# Designing a minibinder for ribonuclease VapC

The starting design is an 82-residue helical minibinder that lays its third and fourth helices against ribonuclease VapC from Pseudomonadota. All structures and binding outcomes here come from computation, not measurement.

Target sequence: MIAVDTNILVRCLTLDDPAHVPAAKALLAHGDGVFVAKTVLLELEWVLRAAYKLSQPTIQSALEKLLGLPNLSVENPNHVAQALDGYSRGLDFADALHLAASPADEGLFSFDARFVSVAAAAGHLVRLAGSVPAAPGA

Starting binder: SPPSRAERVIESLRRLAARLRARGASPEAVAAVERLIRLFEEKGDDASMIEVVEASDAARDALPGLTEDEKRELDRIAFYPQ

Binder Met49 and Ile50, early in helix 3, form backbone hydrogen bonds with target Leu13, while binder Ser48 rests against target Thr14 and Leu15. Farther along, binder Val53, Glu54 and Asp57 face the target helix carrying Thr58, Ser61 and Ala62. Binder Asp75 and Phe79, in helix 4, and Tyr80, in the tail, gather around target Lys65.

Each trial edits the binder and is compared with the parent sequence, the best design so far.

## The tail, helix 3 and the loop before it

Trial 1. Would one expect Phe79 to Trp with Tyr80 to Asp to weaken binding?

Result: Yes, much weaker binding is predicted. In the parent sequence both rings lie against target Lys65, and Tyr80 also hydrogen-bonds to its backbone and touches target Gly68 and Leu69. The variant cannot be placed reliably. A short, charged aspartate probably covers this patch poorly, though the larger tryptophan may contribute.

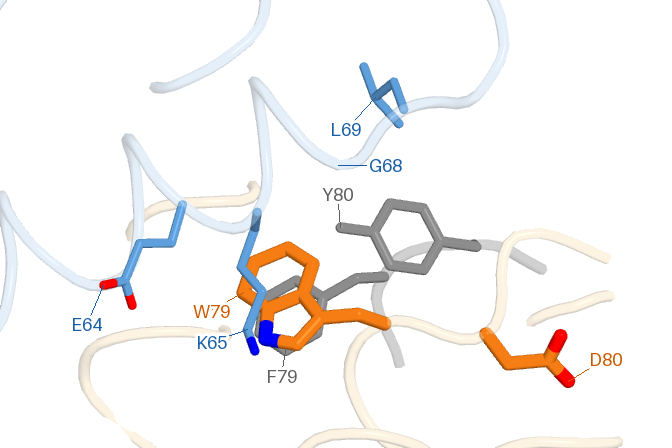
Phe79 to Trp and Tyr80 to Asp near target Lys65, Gly68 and Leu69, with old side chains gray, new ones orange and target residues blue. The close-ups each come from a single predicted structure, whose polar contacts are dashed; only those that persist from model to model count as bonds in the text.

Trial 2. Which way, if any, would Met49 to Lys with Glu54 to Lys move binding?

Result: Sharply downward, by prediction. Lys49 keeps its hold on target Leu13 but loses methionine's contact with target Lys65. Binder Lys54 still meets target Thr58, while binder Val53 no longer does. A positive charge at 49 plausibly sits badly between a leucine and another lysine.

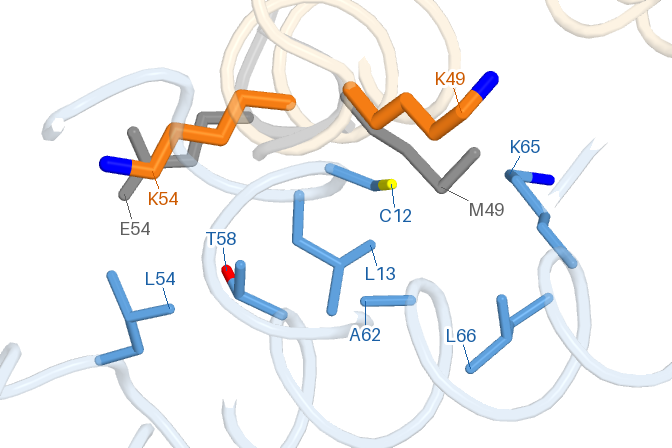
Met49 to Lys and Glu54 to Lys near target Leu13, Thr58 and Lys65.

Trial 3. Does Asp45 to Met with Ser48 to His enhance binding?

Result: No, computed binding falls steeply. In the loop before helix 3, Asp45 only grazes target Leu15, while Ser48 nestles against it and Thr14. No trustworthy arrangement emerges for the variant, so histidine crowding the serine's site is only a possibility.

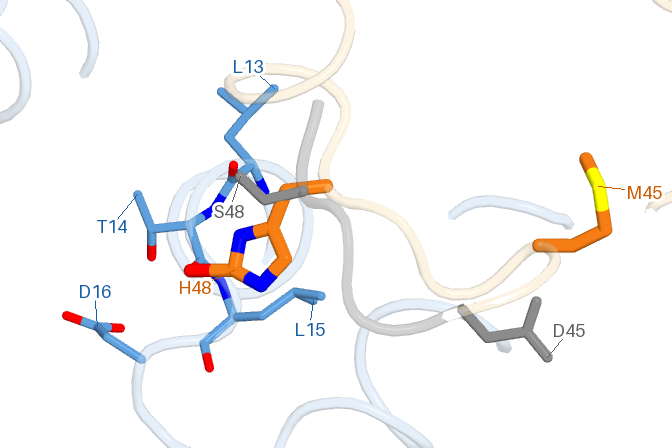
Asp45 to Met and Ser48 to His near target Thr14 and Leu15.

## Helices 3 and 4 and the loop between them

Trial 4. Is Glu54 to Ile with Pro64 to Gly a gain, a loss or neutral?

Result: A predicted gain, and both edits are carried forward. Binder Ile54 lies against target Thr58, as the glutamate did, and a nonpolar side chain may suit threonine's methyl group better. Loop position 64 has no lasting target contact either way, but glycine could alter the loop's shape, so neither edit earns sole credit.

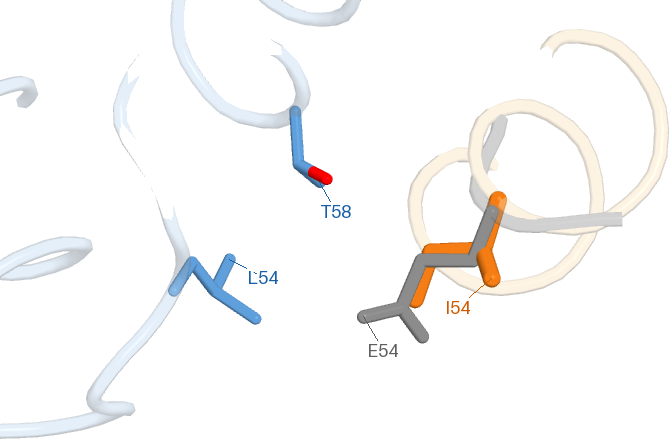
Glu54 to Ile near target Leu54 and Thr58.

Trial 5. Would one expect Leu63 to Pro with Asp75 to Glu to bind less well than the parent sequence?

Result: No, better binding is expected, and both edits are kept. Glu75 touches target Lys65 and forms a salt bridge with it, just as Asp75 did, while loop position 63 still has no steady contact. The contacts do not explain the gain; glutamate's longer reach and greater liking for helices might help, as might a stiffer loop.

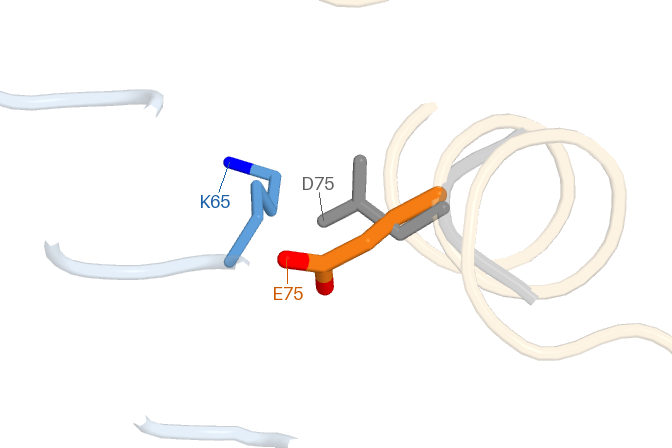
Asp75 to Glu beside target Lys65.

Trial 6. In what direction would Ile50 to Trp with Phe79 to Arg shift binding?

Result: Far downward in the model. Ile50 fits against target Leu13 and Leu54, and Phe79 against target Lys65, but the variant's position is uncertain. Tryptophan may be too bulky for the leucine patch, and arginine may repel the lysine.

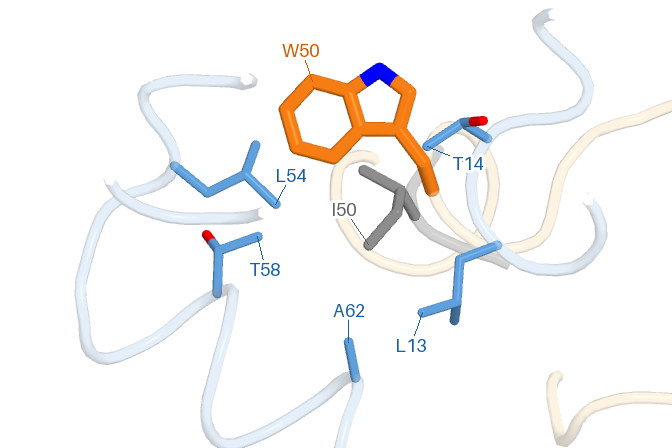
Ile50 to Trp near target Leu13 and Leu54.

## Around target Lys65, Leu15 and Thr58

Trial 7. Does Phe79 to His with Tyr80 to Phe improve binding?

Result: No, predicted binding is greatly reduced. His79 still leans on target Lys65, but Phe80 has no lasting contact with the target. Phenylalanine lacks tyrosine's hydroxyl, which suggests that the hydrogen bond to the Lys65 backbone holds the ring in place.

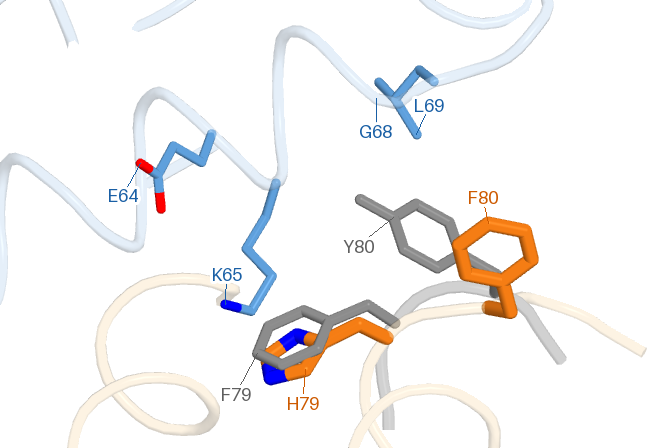
Phe79 to His and Tyr80 to Phe near target Lys65, Gly68 and Leu69.

Trial 8. How would you label Asp45 to Lys with Ser48 to Asn: gain, loss or neutral?

Result: A computed loss. Lys45 brushes target Leu15 and Lys25, as the aspartate did. Asn48 keeps serine's contacts and adds a hydrogen bond to the target Thr14 backbone, but binder Met49 slips off target Lys65. That shift, or the new positive charge near Lys25, may outweigh the added bond.

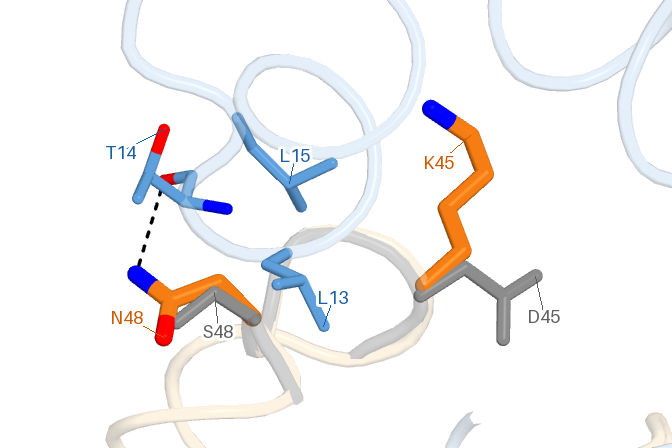
Asp45 to Lys and Ser48 to Asn near target Thr14 and Leu15.

Trial 9. Should we anticipate weaker binding from Ile54 to Val with Glu75 to Pro?

Result: Yes, the prediction is weaker binding. The shorter valine only skims target Thr58. Pro75 still touches target Lys65 but cannot form the salt bridge, and proline may also distort helix 4.

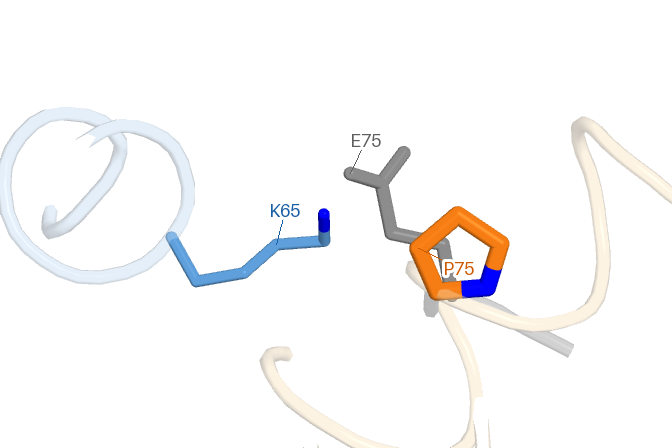
Glu75 to Pro beside target Lys65.

Trial 10. Where would Val53 to Phe with Phe79 to Leu take binding?

Result: A long way down, as modelled. Val53 sits against target Thr58, Ser61 and Ala62, where a ring may not fit, and leucine removes the aromatic face from target Lys65. With no dependable placement for the variant, both explanations are tentative.

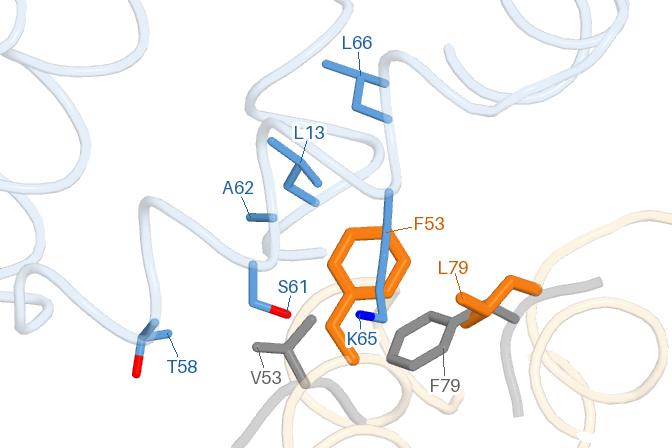
Val53 to Phe and Phe79 to Leu near target Ser61, Ala62 and Lys65.

Trial 11. Does Glu75 to Asn with Tyr80 to Phe strengthen binding?

Result: No, it is predicted to weaken binding greatly. Asn75 offers target Lys65 a neutral hydrogen bond in place of a salt bridge. Phe80 loses tyrosine's hydrogen bond and merely grazes target Gly68, while binder Val53 leaves target Ala62. The grip around Lys65 appears to loosen at both edited sites.

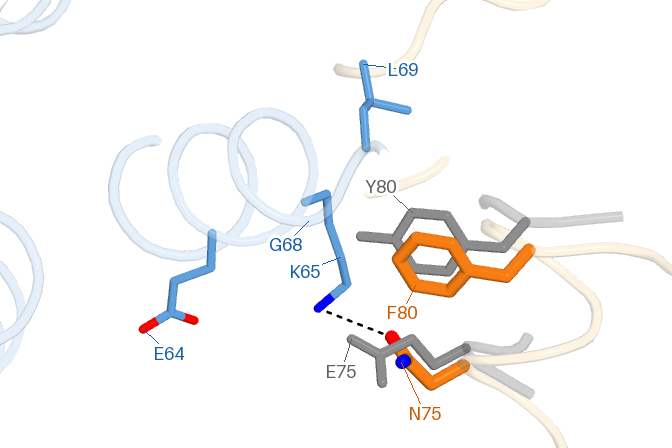
Glu75 to Asn and Tyr80 to Phe near target Lys65 and Gly68.

Trial 12. Is Ser48 to Ala with Tyr80 to Phe a gain, a loss or neutral?

Result: A large predicted loss. Ala48 preserves the contacts with target Thr14 and Leu15. Phe80 stays against target Lys65 but gives up the hydrogen bond, along with target Gly68 and Leu69. Binder Arg60 moves away from the like-charged Lys65, which apparently does not compensate.

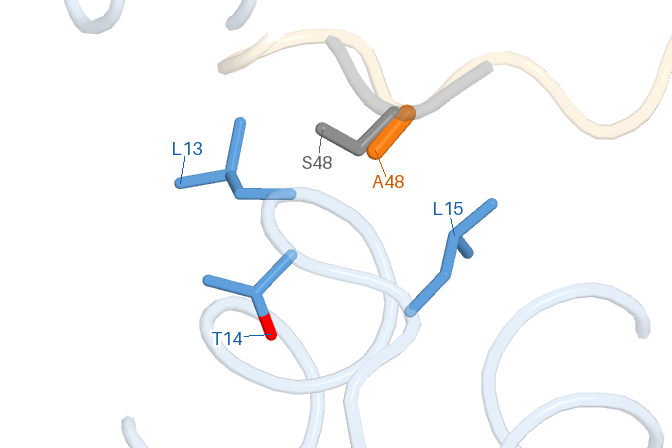
Ser48 to Ala near target Thr14 and Leu15.

Trial 13. Would one expect Ala47 to Pro with Tyr80 to Phe to bind less well?

Result: Yes, far weaker binding is expected. Loop position 47 touches target Leu15 lightly before and after, whereas Phe80 loses its footing and binder Val53 parts from target Ala62. Tyr80 to Phe is never tested alone, but its poor showing with different partners points to the missing hydroxyl.

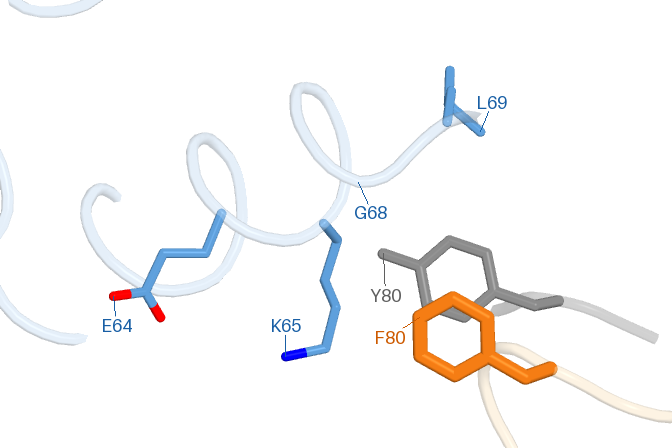
Tyr80 to Phe near target Lys65, Gly68 and Leu69.

Trial 14. Which way would Ser48 to Thr with Asp57 to Pro move binding?

Result: Steeply downward, according to the prediction. The variant has no credible placement. Proline cannot reproduce binder Asp57's hydrogen bond to target Ser61 and may kink helix 3. Threonine adds a methyl group beside target Thr14 and Leu15, with an effect that cannot be separated out.

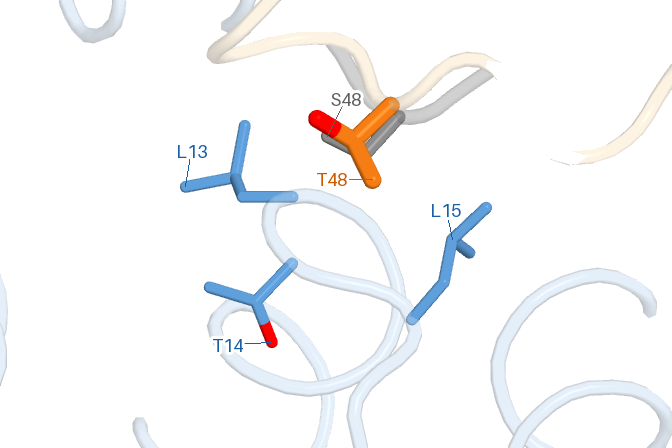
Ser48 to Thr near target Thr14 and Leu15.

## The patch between target Leu13 and Leu69

Trial 15. Does Val9 to Ile with Met49 to Phe enhance binding?

Result: Yes, computed binding improves, and both edits are carried forward. Phe49 keeps the backbone bond to target Leu13 and methionine's contacts in the parent sequence with target Leu13, Lys65 and Leu66, and also reaches target Ala62. The gain comes even though binder Val53 leaves target Thr58 and binder Glu75 loses its salt bridge. The ring probably fills this largely nonpolar site better, though Ile9, away from the interface in helix 1, could help indirectly.

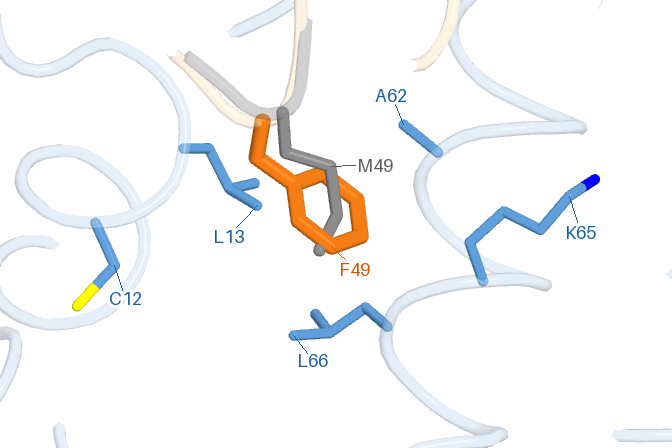
Met49 to Phe among target Leu13, Ala62, Lys65 and Leu66.

Trial 16. Would you call Phe79 to Trp with Tyr80 to Gln a gain, a loss or neutral?

Result: A heavy loss in predicted binding. Trp79 keeps the contact with target Lys65, and binder Glu75 regains its salt bridge, but Gln80 finds no stable contact. Hydrogen-bonding ability without tyrosine's ring seems insufficient here.

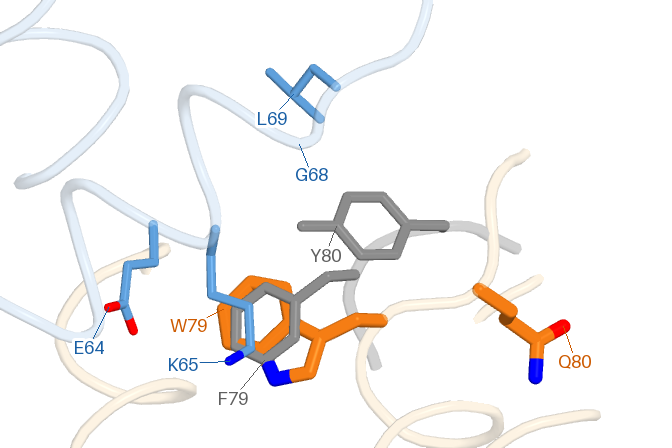
Phe79 to Trp and Tyr80 to Gln near target Lys65, Gly68 and Leu69.

Trial 17. Should we anticipate weaker binding from Phe49 to Tyr with Val53 to Ile?

Result: Yes, the model gives much weaker binding. The variant cannot be positioned with confidence. Both parent side chains meet target Ala62 and both grow, so crowding is plausible, as is a cost for burying tyrosine's hydroxyl near target Leu13 and Leu66.

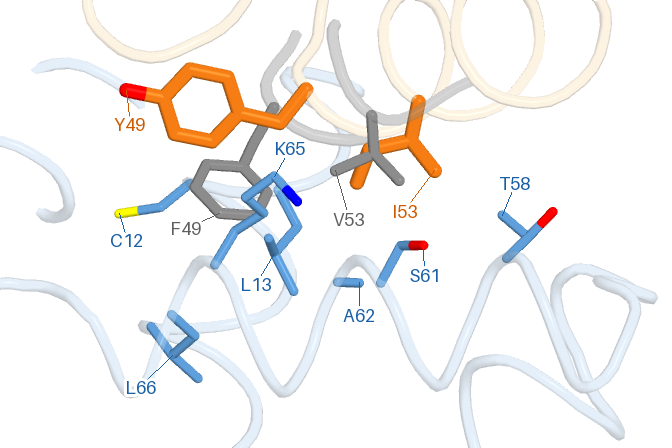
Phe49 to Tyr and Val53 to Ile near target Leu13, Ala62 and Leu66.

## What this target wants

The best design comes from trial 15 and carries Val9 to Ile, Met49 to Phe, Glu54 to Ile, Leu63 to Pro, Pro64 to Gly and Asp75 to Glu. It is predicted to bind far better than the starting design, with a confidently modelled interface.

Final binder: SPPSRAERIIESLRRLAARLRARGASPEAVAAVERLIRLFEEKGDDASFIEVVIASDAARDAPGGLTEDEKRELERIAFYPQ

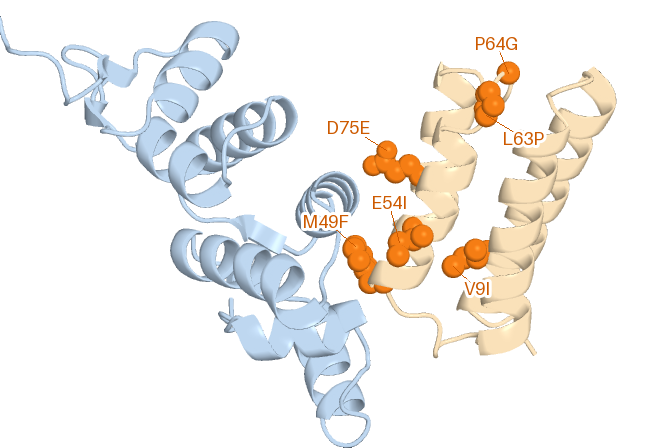
The whole final complex, with the target pale blue, the binder pale orange and side chains that differ from the start as orange spheres.

Because edits came in pairs, each residue's role is an inference. Along binder helix 3, the predictions favor well-fitted nonpolar side chains: Phe49 against target Leu13, Ala62, Lys65 and Leu66; Ile50 against target Leu13 and Leu54; a compact Val53 over target Ser61 and Ala62; and Ile54 on target Thr58. They also favor keeping the backbone bonds to target Leu13, binder Ser48 beside target Thr14 and Leu15, and binder Asp57 bonded to target Ser61.

Around target Lys65, they favor binder Glu75, although its salt bridge comes and goes, together with Phe79 and, most clearly, Tyr80, which supplies both a ring and a hydroxyl.

They disfavor replacing Tyr80, adding bulk at binder positions 48, 50 or 53, introducing positive charge at 49 or 79, and placing proline at helical positions 57 or 75.